# Mutating a nanobody against a Uma2 family endonuclease

The starting design is a nanobody that sits across a helix, strands and an adjoining loop of a Uma2 family endonuclease from Cytophagales. All structures and binding effects here are computed, not measured.

Target: MVATEETVQTKPETPPVPSYLIYEVLNGQPVYYRGYRDVLAGKLDFNAIMGSSSLQSFLVSFIYGFILNNRDKKRYVPFTNEAGLHLEMNDNLAADIAIYEKGTFELTTKYFNTPPKIVIEVDIKADVSERPGAEMEYIAEKTQRLFDFGVEKVFWVLSKPRRVFVAIPDQDWIFTDWGNDVPIMEGCVLNVKKILEDEGIPY

Starting design: QLQLVESGGGLVQAGGSMRLSCAASRNIATDAMGWHRQAPGKQRELVAKIFGSVANYADSVKGRFTISRDNTKNTVYLQMNSLKVEDTAVYYCAAQSLFEPGSYWGQGTQVTVSS

Co-folded model of the target and the binder:
Amino acid sequence: MVATEETVQTKPETPPVPSYLIYEVLNGQPVYYRGYRDVLAGKLDFNAIMGSSSLQSFLVSFIYGFILNNRDKKRYVPFTNEAGLHLEMNDNLAADIAIYEKGTFELTTKYFNTPPKIVIEVDIKADVSERPGAEMEYIAEKTQRLFDFGVEKVFWVLSKPRRVFVAIPDQDWIFTDWGNDVPIMEGCVLNVKKILEDEGIPY
Amino acid sequence: QLQLVESGGGLVQAGGSMRLSCAASRNIATDAMGWHRQAPGKQRELVAKIFGSVANYADSVKGRFTISRDNTKNTVYLQMNSLKVEDTAVYYCAAQSLFEPGSYWGQGTQVTVSS
């Protein structure tokens, strides 16, 4: 029997994931679009996964519009269209809705480099589906990173369970139903069920 | 329904250590878990919470207490080190589920720190 040096297997290397499939970078690690593996496998084009679902798009639009119309306009500016947040080198997050106090941001052609006061996330666009509890791990990790950046409140509007998470640093998380009132900021109380009903959408 | 049962409390001298356990009646991978405490004559206060693997602590216990979870055993732990007399309280395990309304509480376990 001849020496077995040729029996040492090299580990399979995962092909590099193209950068256009990166949704965001969280704690220095790329987080990919949901469905990115099907793009890598040639089963889908990227244009089939790059956009938001009709439900997520409706929710972002109407929650943003509610805030735009009801906030104290002298104090707050809301942003959407997936505001890019540049936290530090190799750490960039996407926010569905970001709310800033006036005077705390600059409008440039680059990502925001100062923290919003409030972030509202609507559903999960990132690929996190590999194991039980993975969505919770992602929500927890991203929320903590936003707090570390300086965000004061984070809301998660989740369509599958029809619930809203409310997170404030060093306080208990609040988990409540879409039918309940959720104070976002002074004078601005969100009720997702009411938003749907006012538009004739079944709840 | 979720039932929570705390154990591990008792008497310990100041500077000592103690580990509390909270056994859950179902899988808790999708729950936010926490420990609260209530000293005599005081309001119940949050001590530590864990959601996913992200833990947060009250300022009064940072660096001394550690919350952890073992989802395969449906159990949450609170490791308490460098205990102070001020840590004397009834400690409660609490859970909030992503998918079910309401909060769930255990019956509590007494921790007494003697000087």
């Amino acid at each position: 029997m001849v020496a077995t040096e040729e029996t040492v297997q090299t580990k399979p290397e995962t092909p590099p994931v193209p950068s256009y499939l990166i949704y965001e970078v969280l704690n220095g690690q790329p987080v990919y679009y949901r469905g990115y593996r099907d793009v890598l496998a040639g089963k889908l084009d990227f244009n089939a996964i790059m956009g938001s679902s009709s439900l997520q798009s409706f929710l972002v639009s109407f929650i943003y519009g509610f805030i735009l119309n009801n906030r104290d306009k002298k104090r707050y500016v809301p942003f959407t269209n997936e505001a890019g947040l540049h936290l530090e080198m190799n750490d960039n997050l996407a926010a569905d809705i970001a709310i800033y106090e006036k005077g705390t941001f600059e409008l440039t052609t680059k990502y925001f480099n100062t923290p919003p006061k409030i972030v509202i996330e609507v559903d999960i666009k990132a690929d996190v589906s590999e194991r039980p509890g993975a969505e919770m791990e992602y929500i927890a990790e991203k929320t903590q990173r936003l707090f570390d950046f300086g965000v004061e409140k984070v809301f998660w509007v989740l369509s599958k369970p029809r619930r809203v998470f409310v997170a404030i640093p060093d306080q208990d998380w609040i988990f409540t139903d879409w039918g309940n009132d959720v104070p976002i900021m002074e004078g601005c109380v969100l009720n997702v069920k009411k938003i749907l009903e006012d538009e004739g959408i079944p709840y | 329904q979720l039932q929570l049962v705390e154990s591990g409390g008792g008497l310990v001298q100041a500077g000592g250590s103690m580990r509390l356990s909270c056994a859950a009646s179902r899988n808790i991978a999708t729950d936010a878990m926490g420990w609260h405490r209530q000293a005599p004559g005081k309001q119940r206060e949050l001590v530590a919470k864990i959601f996913g693997s992200v833990a947060n602590y009250a300022d009064s216990v940072k660096g001394r207490f550690t919350i952890s979870r073992d989802n395969t055993k449906n159990t949450v732990y609170l490791q308490m080190n460098s205990l102070k007399v001020e840590d004397t309280a009834v400690y409660y395990c609490a859970a909030q589920s992503l998918f079910e309304p309401g909060s769930y509480w255990g019956q509590g376990t007494q921790v007494t720190v003697s000087s």

Numbering runs sequentially along each chain, without an antibody scheme. Residues named here above 115 are the target's, and the rest are the binder's. CDR1 touches target M136, CDR2 spans the helix and nearby aromatic residues, and the CDR3 backbone hydrogen-bonds to target R163.

## Design 1: F51I + V54A

Problem: In CDR2, F51 rests against target M136, I139, A140, F165, W173 and F175, and V54 against A140 and Q144. Does F51I + V54A make the binder stick better?

Solution: No, predicted binding is far worse, and no reliable pose emerges. Smaller side chains may leave this hydrophobic patch underfilled, though neither mutation can be blamed alone.

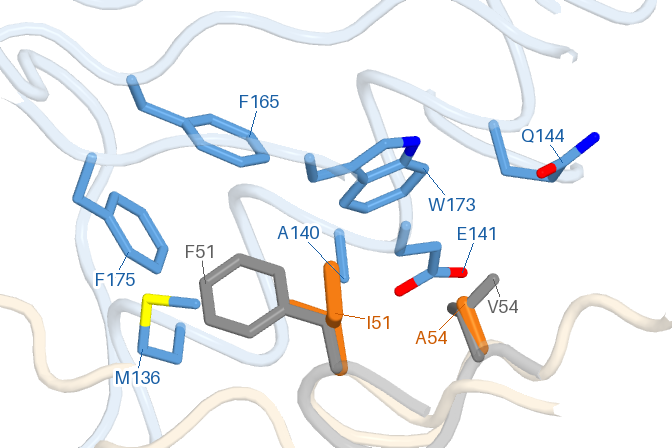
F51I + V54A near target M136, A140 and W173, with old side chains gray, new ones orange and target residues blue. Dashes in these pictures mark polar contacts in a single prediction; the text counts only contacts that most of the models share.

## Design 2: F51W + G52N

Problem: F51 occupies that hydrophobic patch, while its neighbour G52 grazes target E137. Does F51W + G52N sacrifice binding strength?

Solution: Yes, much of the predicted strength is lost, and the binder's placement becomes uncertain. The larger ring, the loss of glycine or both may crowd CDR2.

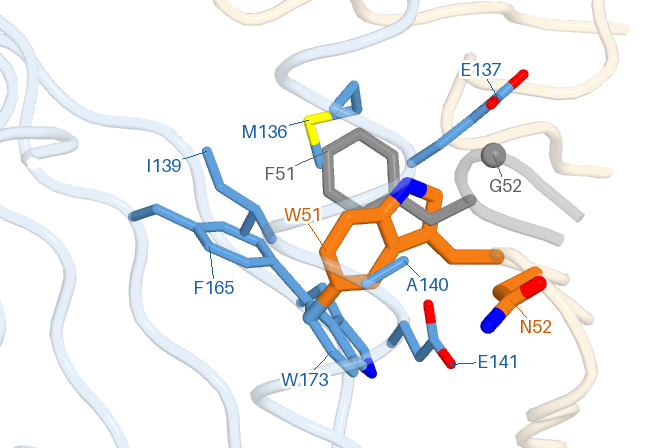
F51W + G52N beside target M136, E137, F165 and W173.

## Design 3: T30F + S53T

Problem: T30 in CDR1 touches target M136, and S53 in CDR2 hydrogen-bonds to E137. Is binding impaired by T30F + S53T?

Solution: Not at all; predicted binding is enhanced, and this becomes the working design. F30 reaches target P132 and G133 as well as M136, while T53 holds no lasting contact. The ring's broader packing plausibly outweighs the lost hydrogen bonds, but the mutations are not tested separately.

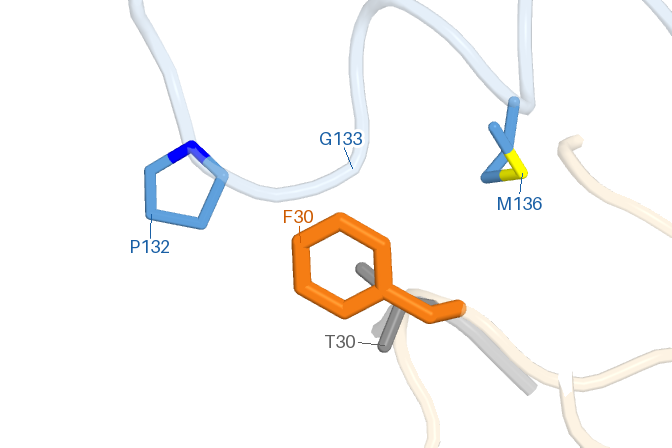
T30F beside target P132, G133 and M136.

## Design 4: S97N

Problem: S97 in CDR3 hydrogen-bonds to target R163 through its backbone. Does S97N weaken or strengthen the association?

Solution: It greatly weakens the modelled association. N97 only brushes R163 and F175, and binder L98 loses its packing against P161 and R163. The new side chain probably shifts the loop, breaking a backbone bond indirectly.

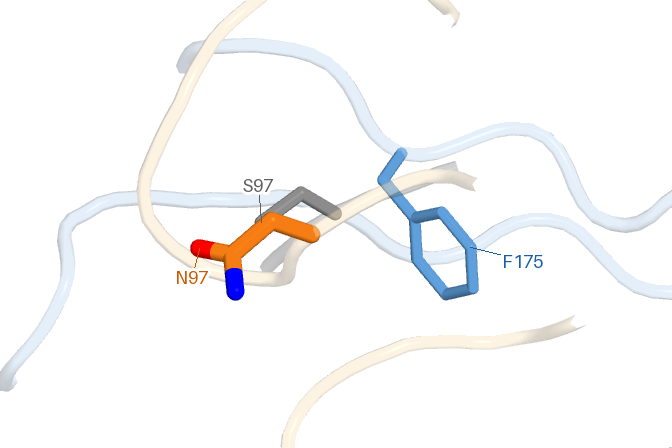
S97N near target F175.

## Design 5: F51Y

Problem: F51 now lies against target M136, A140, F165, W173 and F175. Could you help me understand how F51Y affects recognition of the target?

Solution: Predicted recognition suffers. Y51 hydrogen-bonds to D172 and the W173 backbone but leaves A140 and F175. Binder F30 lets go of M136, and H36 and K49 lose bonds to D172 and Q171, respectively. In this setting, accommodating the hydroxyl seems to cost more than it returns.

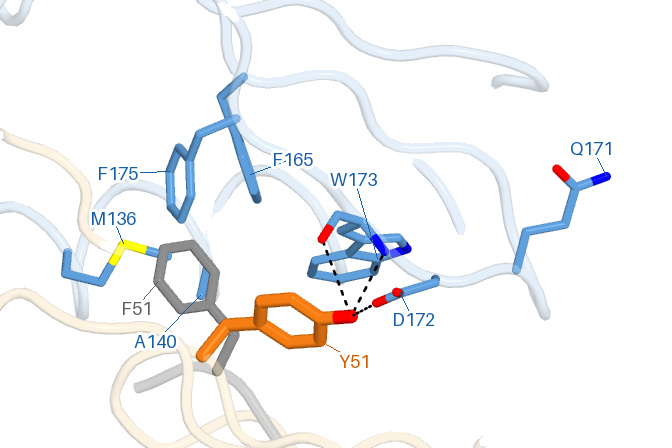
F51Y among target M136, F165, D172 and W173.

## Design 6: F51Y + L98M

Problem: F51 sits in the hydrophobic patch. L98 in CDR3 contacts target M136, P161, R163 and F175, with a backbone bond to R163. True or false: F51Y + L98M makes a weaker binder.

Solution: False; computed binding barely shifts, and the working design stays. Y51 bonds as before, while M98 keeps only M136 and F175. Since F51Y alone is worse, flexible methionine appears to compensate, though the contacts do not show how.

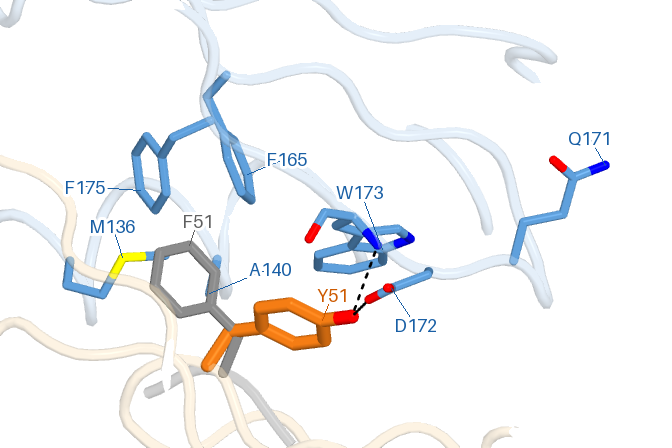
F51Y near target D172, W173 and F175.

## Design 7: S97N + L98M

Problem: S97 and L98 both hold target R163 through their backbones. In your view, does S97N + L98M make the binder stick better?

Solution: No, predicted binding stays roughly where it was, and the pair is not adopted. N97 now keeps its R163 bond, and M98 lies against M136, L158 and F175. Methionine may give the loop enough freedom to accommodate asparagine.

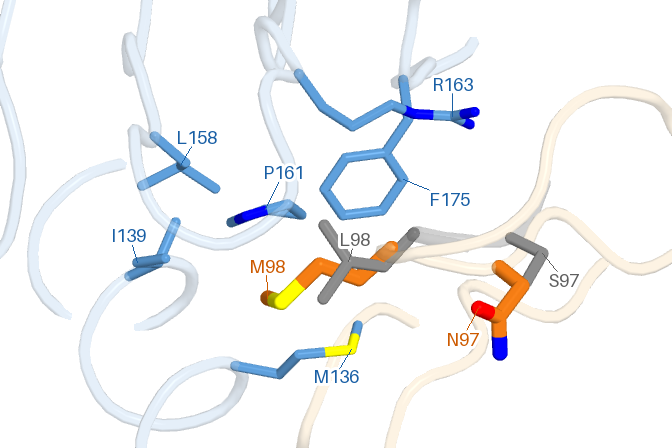
S97N + L98M near target M136, L158, R163 and F175.

## Design 8: A29D + K49T

Problem: A29 in CDR1 skims target P132, G133 and M136. K49 in CDR2 leans on W173 and hydrogen-bonds to the P169 and Q171 backbones. Does A29D + K49T sacrifice binding strength?

Solution: Yes, predicted strength falls. D29 settles against P132, but T49 loses the lysine's contacts and scarcely reaches D172. Threonine is probably too short for this acidic loop, although A29D may contribute.

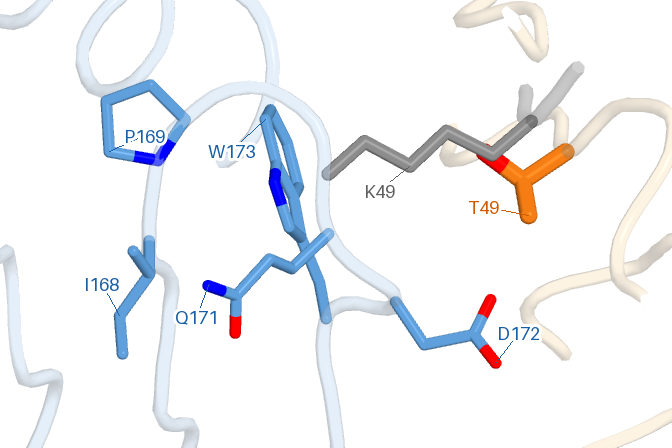
K49T beside target P169, Q171, D172 and W173.

## Design 9: G52F + Q96L

Problem: G52 lightly touches target E137 and A140. Q96 in CDR3 contacts I174 and hydrogen-bonds to the F175 backbone. Is binding impaired by G52F + Q96L?

Solution: Yes, predicted binding is severely impaired, with no dependable pose. Phenylalanine may collide with the helix, and leucine's side chain cannot hydrogen-bond; either could be responsible.

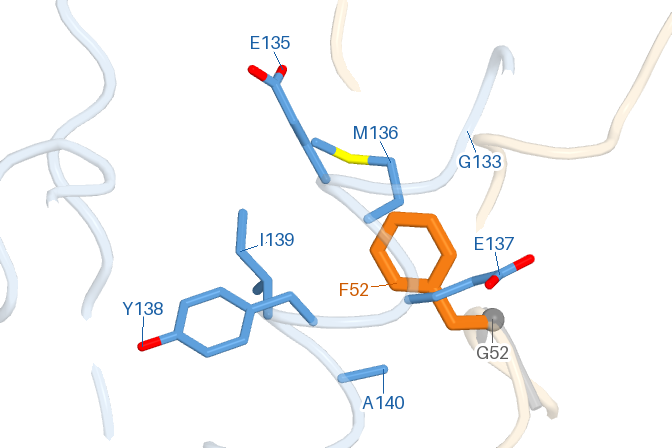
G52F laid onto the working design's pose, near target M136, E137 and A140.

## Design 10: S97P + E100G

Problem: S97 and E100 in CDR3 each make a backbone bond to target R163. Does S97P + E100G weaken or strengthen the association?

Solution: It sharply weakens the computed association, leaving the pose unresolved. Proline restricts the backbone and removes its amide hydrogen, while glycine loosens it, so the loop may lose its shape.

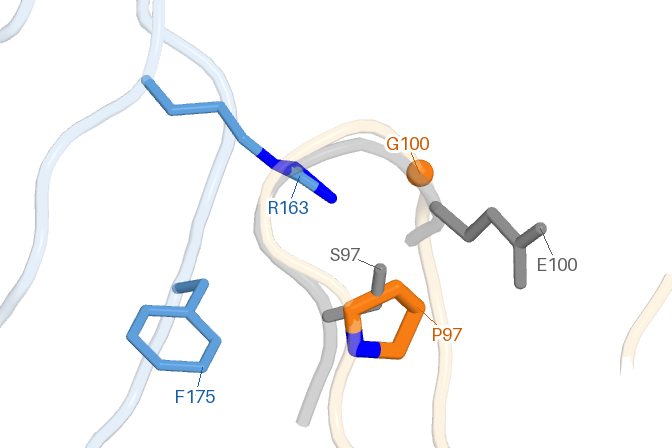
S97P + E100G near target R163 and F175.

## Design 11: E100S

Problem: E100 meets target R163 through its backbone. I wonder what E100S does to recognition of the target.

Solution: Predicted recognition looks essentially the same, so the working design stands. S100 keeps the backbone bond, suggesting that glutamate's charge adds little.

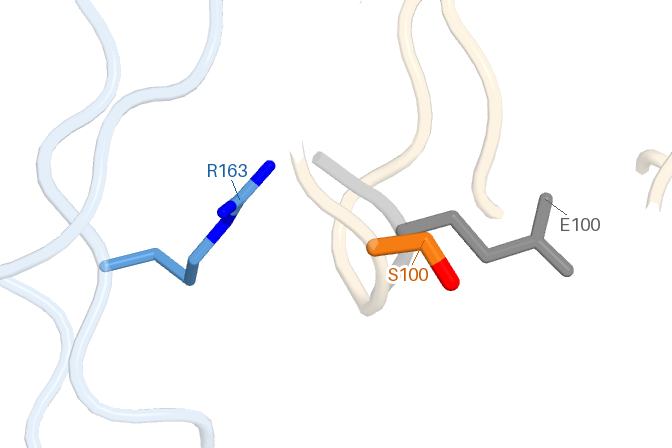
E100S beside target R163.

## Design 12: F51Y + S97N + L98M + E100S

Problem: F51 fills the hydrophobic patch, while S97, L98 and E100 hold target R163. True or false: F51Y + S97N + L98M + E100S makes a weaker binder.

Solution: False, it is predicted to bind more strongly, and all four mutations enter the working design. Y51 bonds to D172 and the W173 backbone, M98 contacts E135, L158 and F175, and all three mutated CDR3 residues keep backbone bonds to R163. No tested subset improves on the previous working design, so the gain probably depends on how the residues fit together.

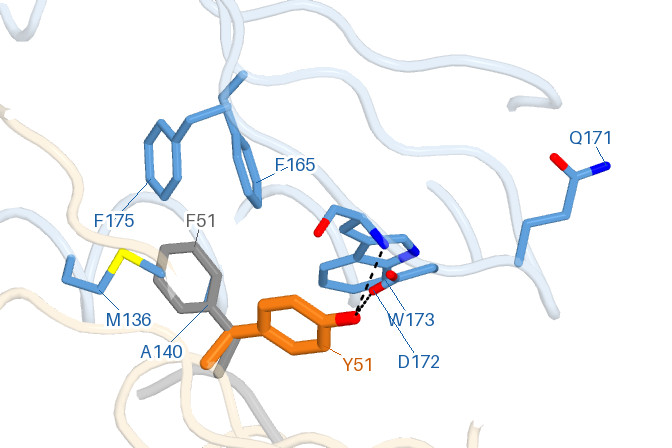
F51Y beside target M136, F165, D172 and W173.

## Design 13: G52R + P101A

Problem: G52 grazes target M136 and E137, and P101 in CDR3 just reaches R163 and D177. Does G52R + P101A make the binder stick better?

Solution: No, expected binding is far worse, and no trustworthy pose remains. Every design replacing G52 so far fares badly, suggesting little room beside the helix, but each carries a second mutation. Here, losing proline may also slacken CDR3.

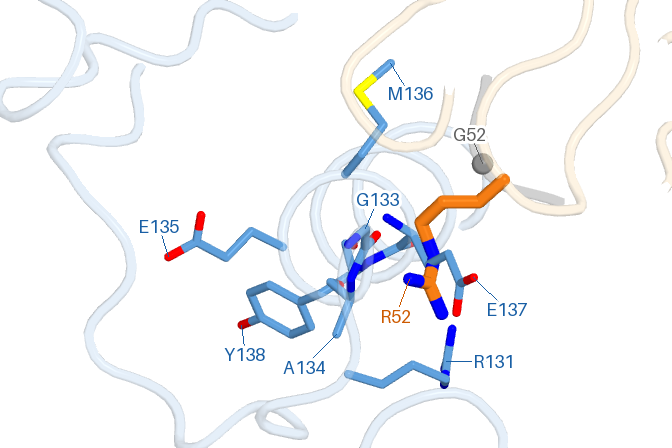
G52R laid onto the working design's pose, near target G133, M136 and E137.

## Design 14: K49I + S100A

Problem: K49 now forms a salt bridge with target D172 and bonds to the W173 backbone, while the S100 backbone holds R163. Does K49I + S100A sacrifice binding strength?

Solution: Yes, modelled strength drops steeply. I49 hardly meets D172, and binder Y51 also loses its bond to that residue. A100 retains the R163 bond, making the loss of lysine's charge and reach the likelier cause.

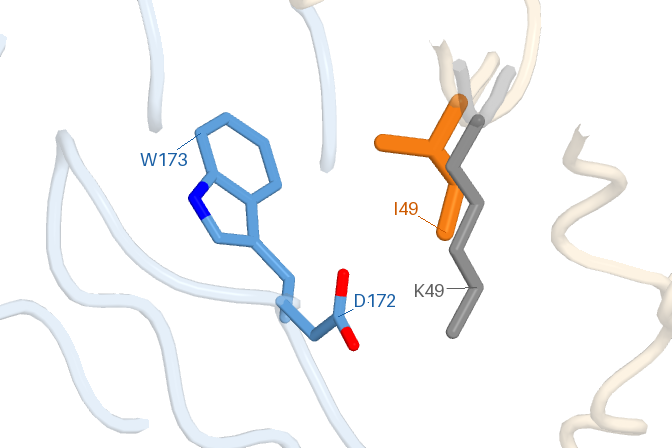
K49I beside target D172 and W173.

## Design 15: A55P

Problem: A55 in CDR2 has no persistent contact with the target. Is binding impaired by A55P?

Solution: Not at all; predicted binding improves, and A55P joins the working design. P55 makes no stable contact either, but binder Y51 gains packing on A140, T53 bonds to E137, and H36 regains D172. Some contacts go, including the bond from Y51 to D172. Proline may stiffen CDR2 in a shape that suits its neighbours.

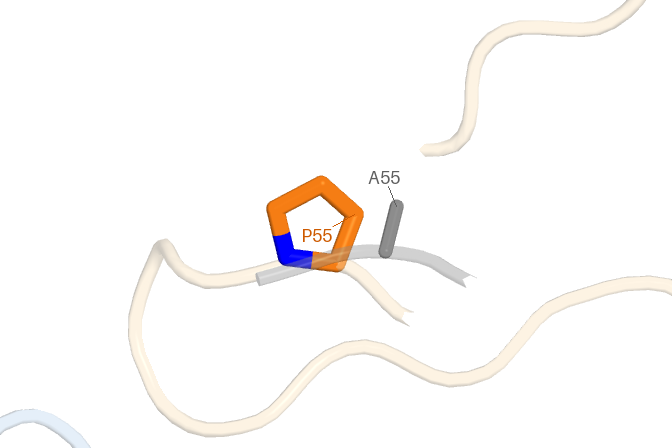
A55P, with no target residue close enough to draw.

## What this target wants from a binder

Design 15 is the best overall, with far better predicted binding than the start and a confidently modelled interface. It carries T30F + F51Y + S53T + A55P + S97N + L98M + E100S.

Final design: QLQLVESGGGLVQAGGSMRLSCAASRNIAFDAMGWHRQAPGKQRELVAKIYGTVPNYADSVKGRFTISRDNTKNTVYLQMNSLKVEDTAVYYCAAQNMFSPGSYWGQGTQVTVSS

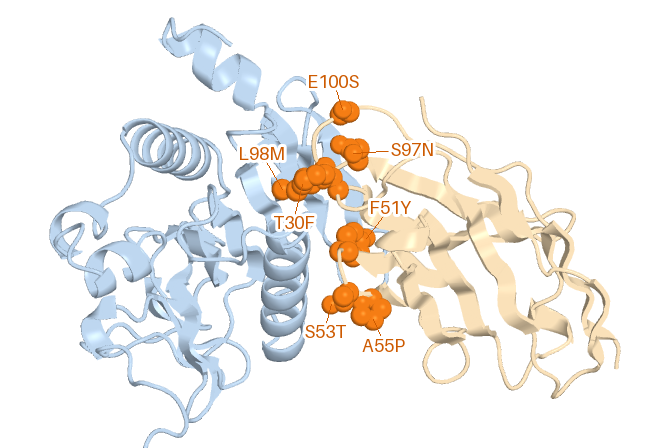
The final complex, with the target pale blue, the binder pale orange and mutated side chains as orange spheres.

The predictions favor a single aromatic ring at binder position 51, against target M136, F165 and W173, with tyrosine paying off only alongside the CDR3 mutations. They favor lysine at 49 facing target D172, and a CDR3 backbone that holds R163 from positions 97 and 100. Position 98 supplies hydrophobic packing, with methionine preferred when N97 or Y51 is present. Proline at 55 appears to help indirectly, and an aromatic at 30 probably helps against target P132.

The predictions disfavor F51Y or S97N alone. On the less certain evidence of paired mutations, they also argue against replacing G52, K49 or Q96, putting isoleucine or tryptophan at 51, and disturbing the CDR3 backbone with proline at 97 or glycine at 100.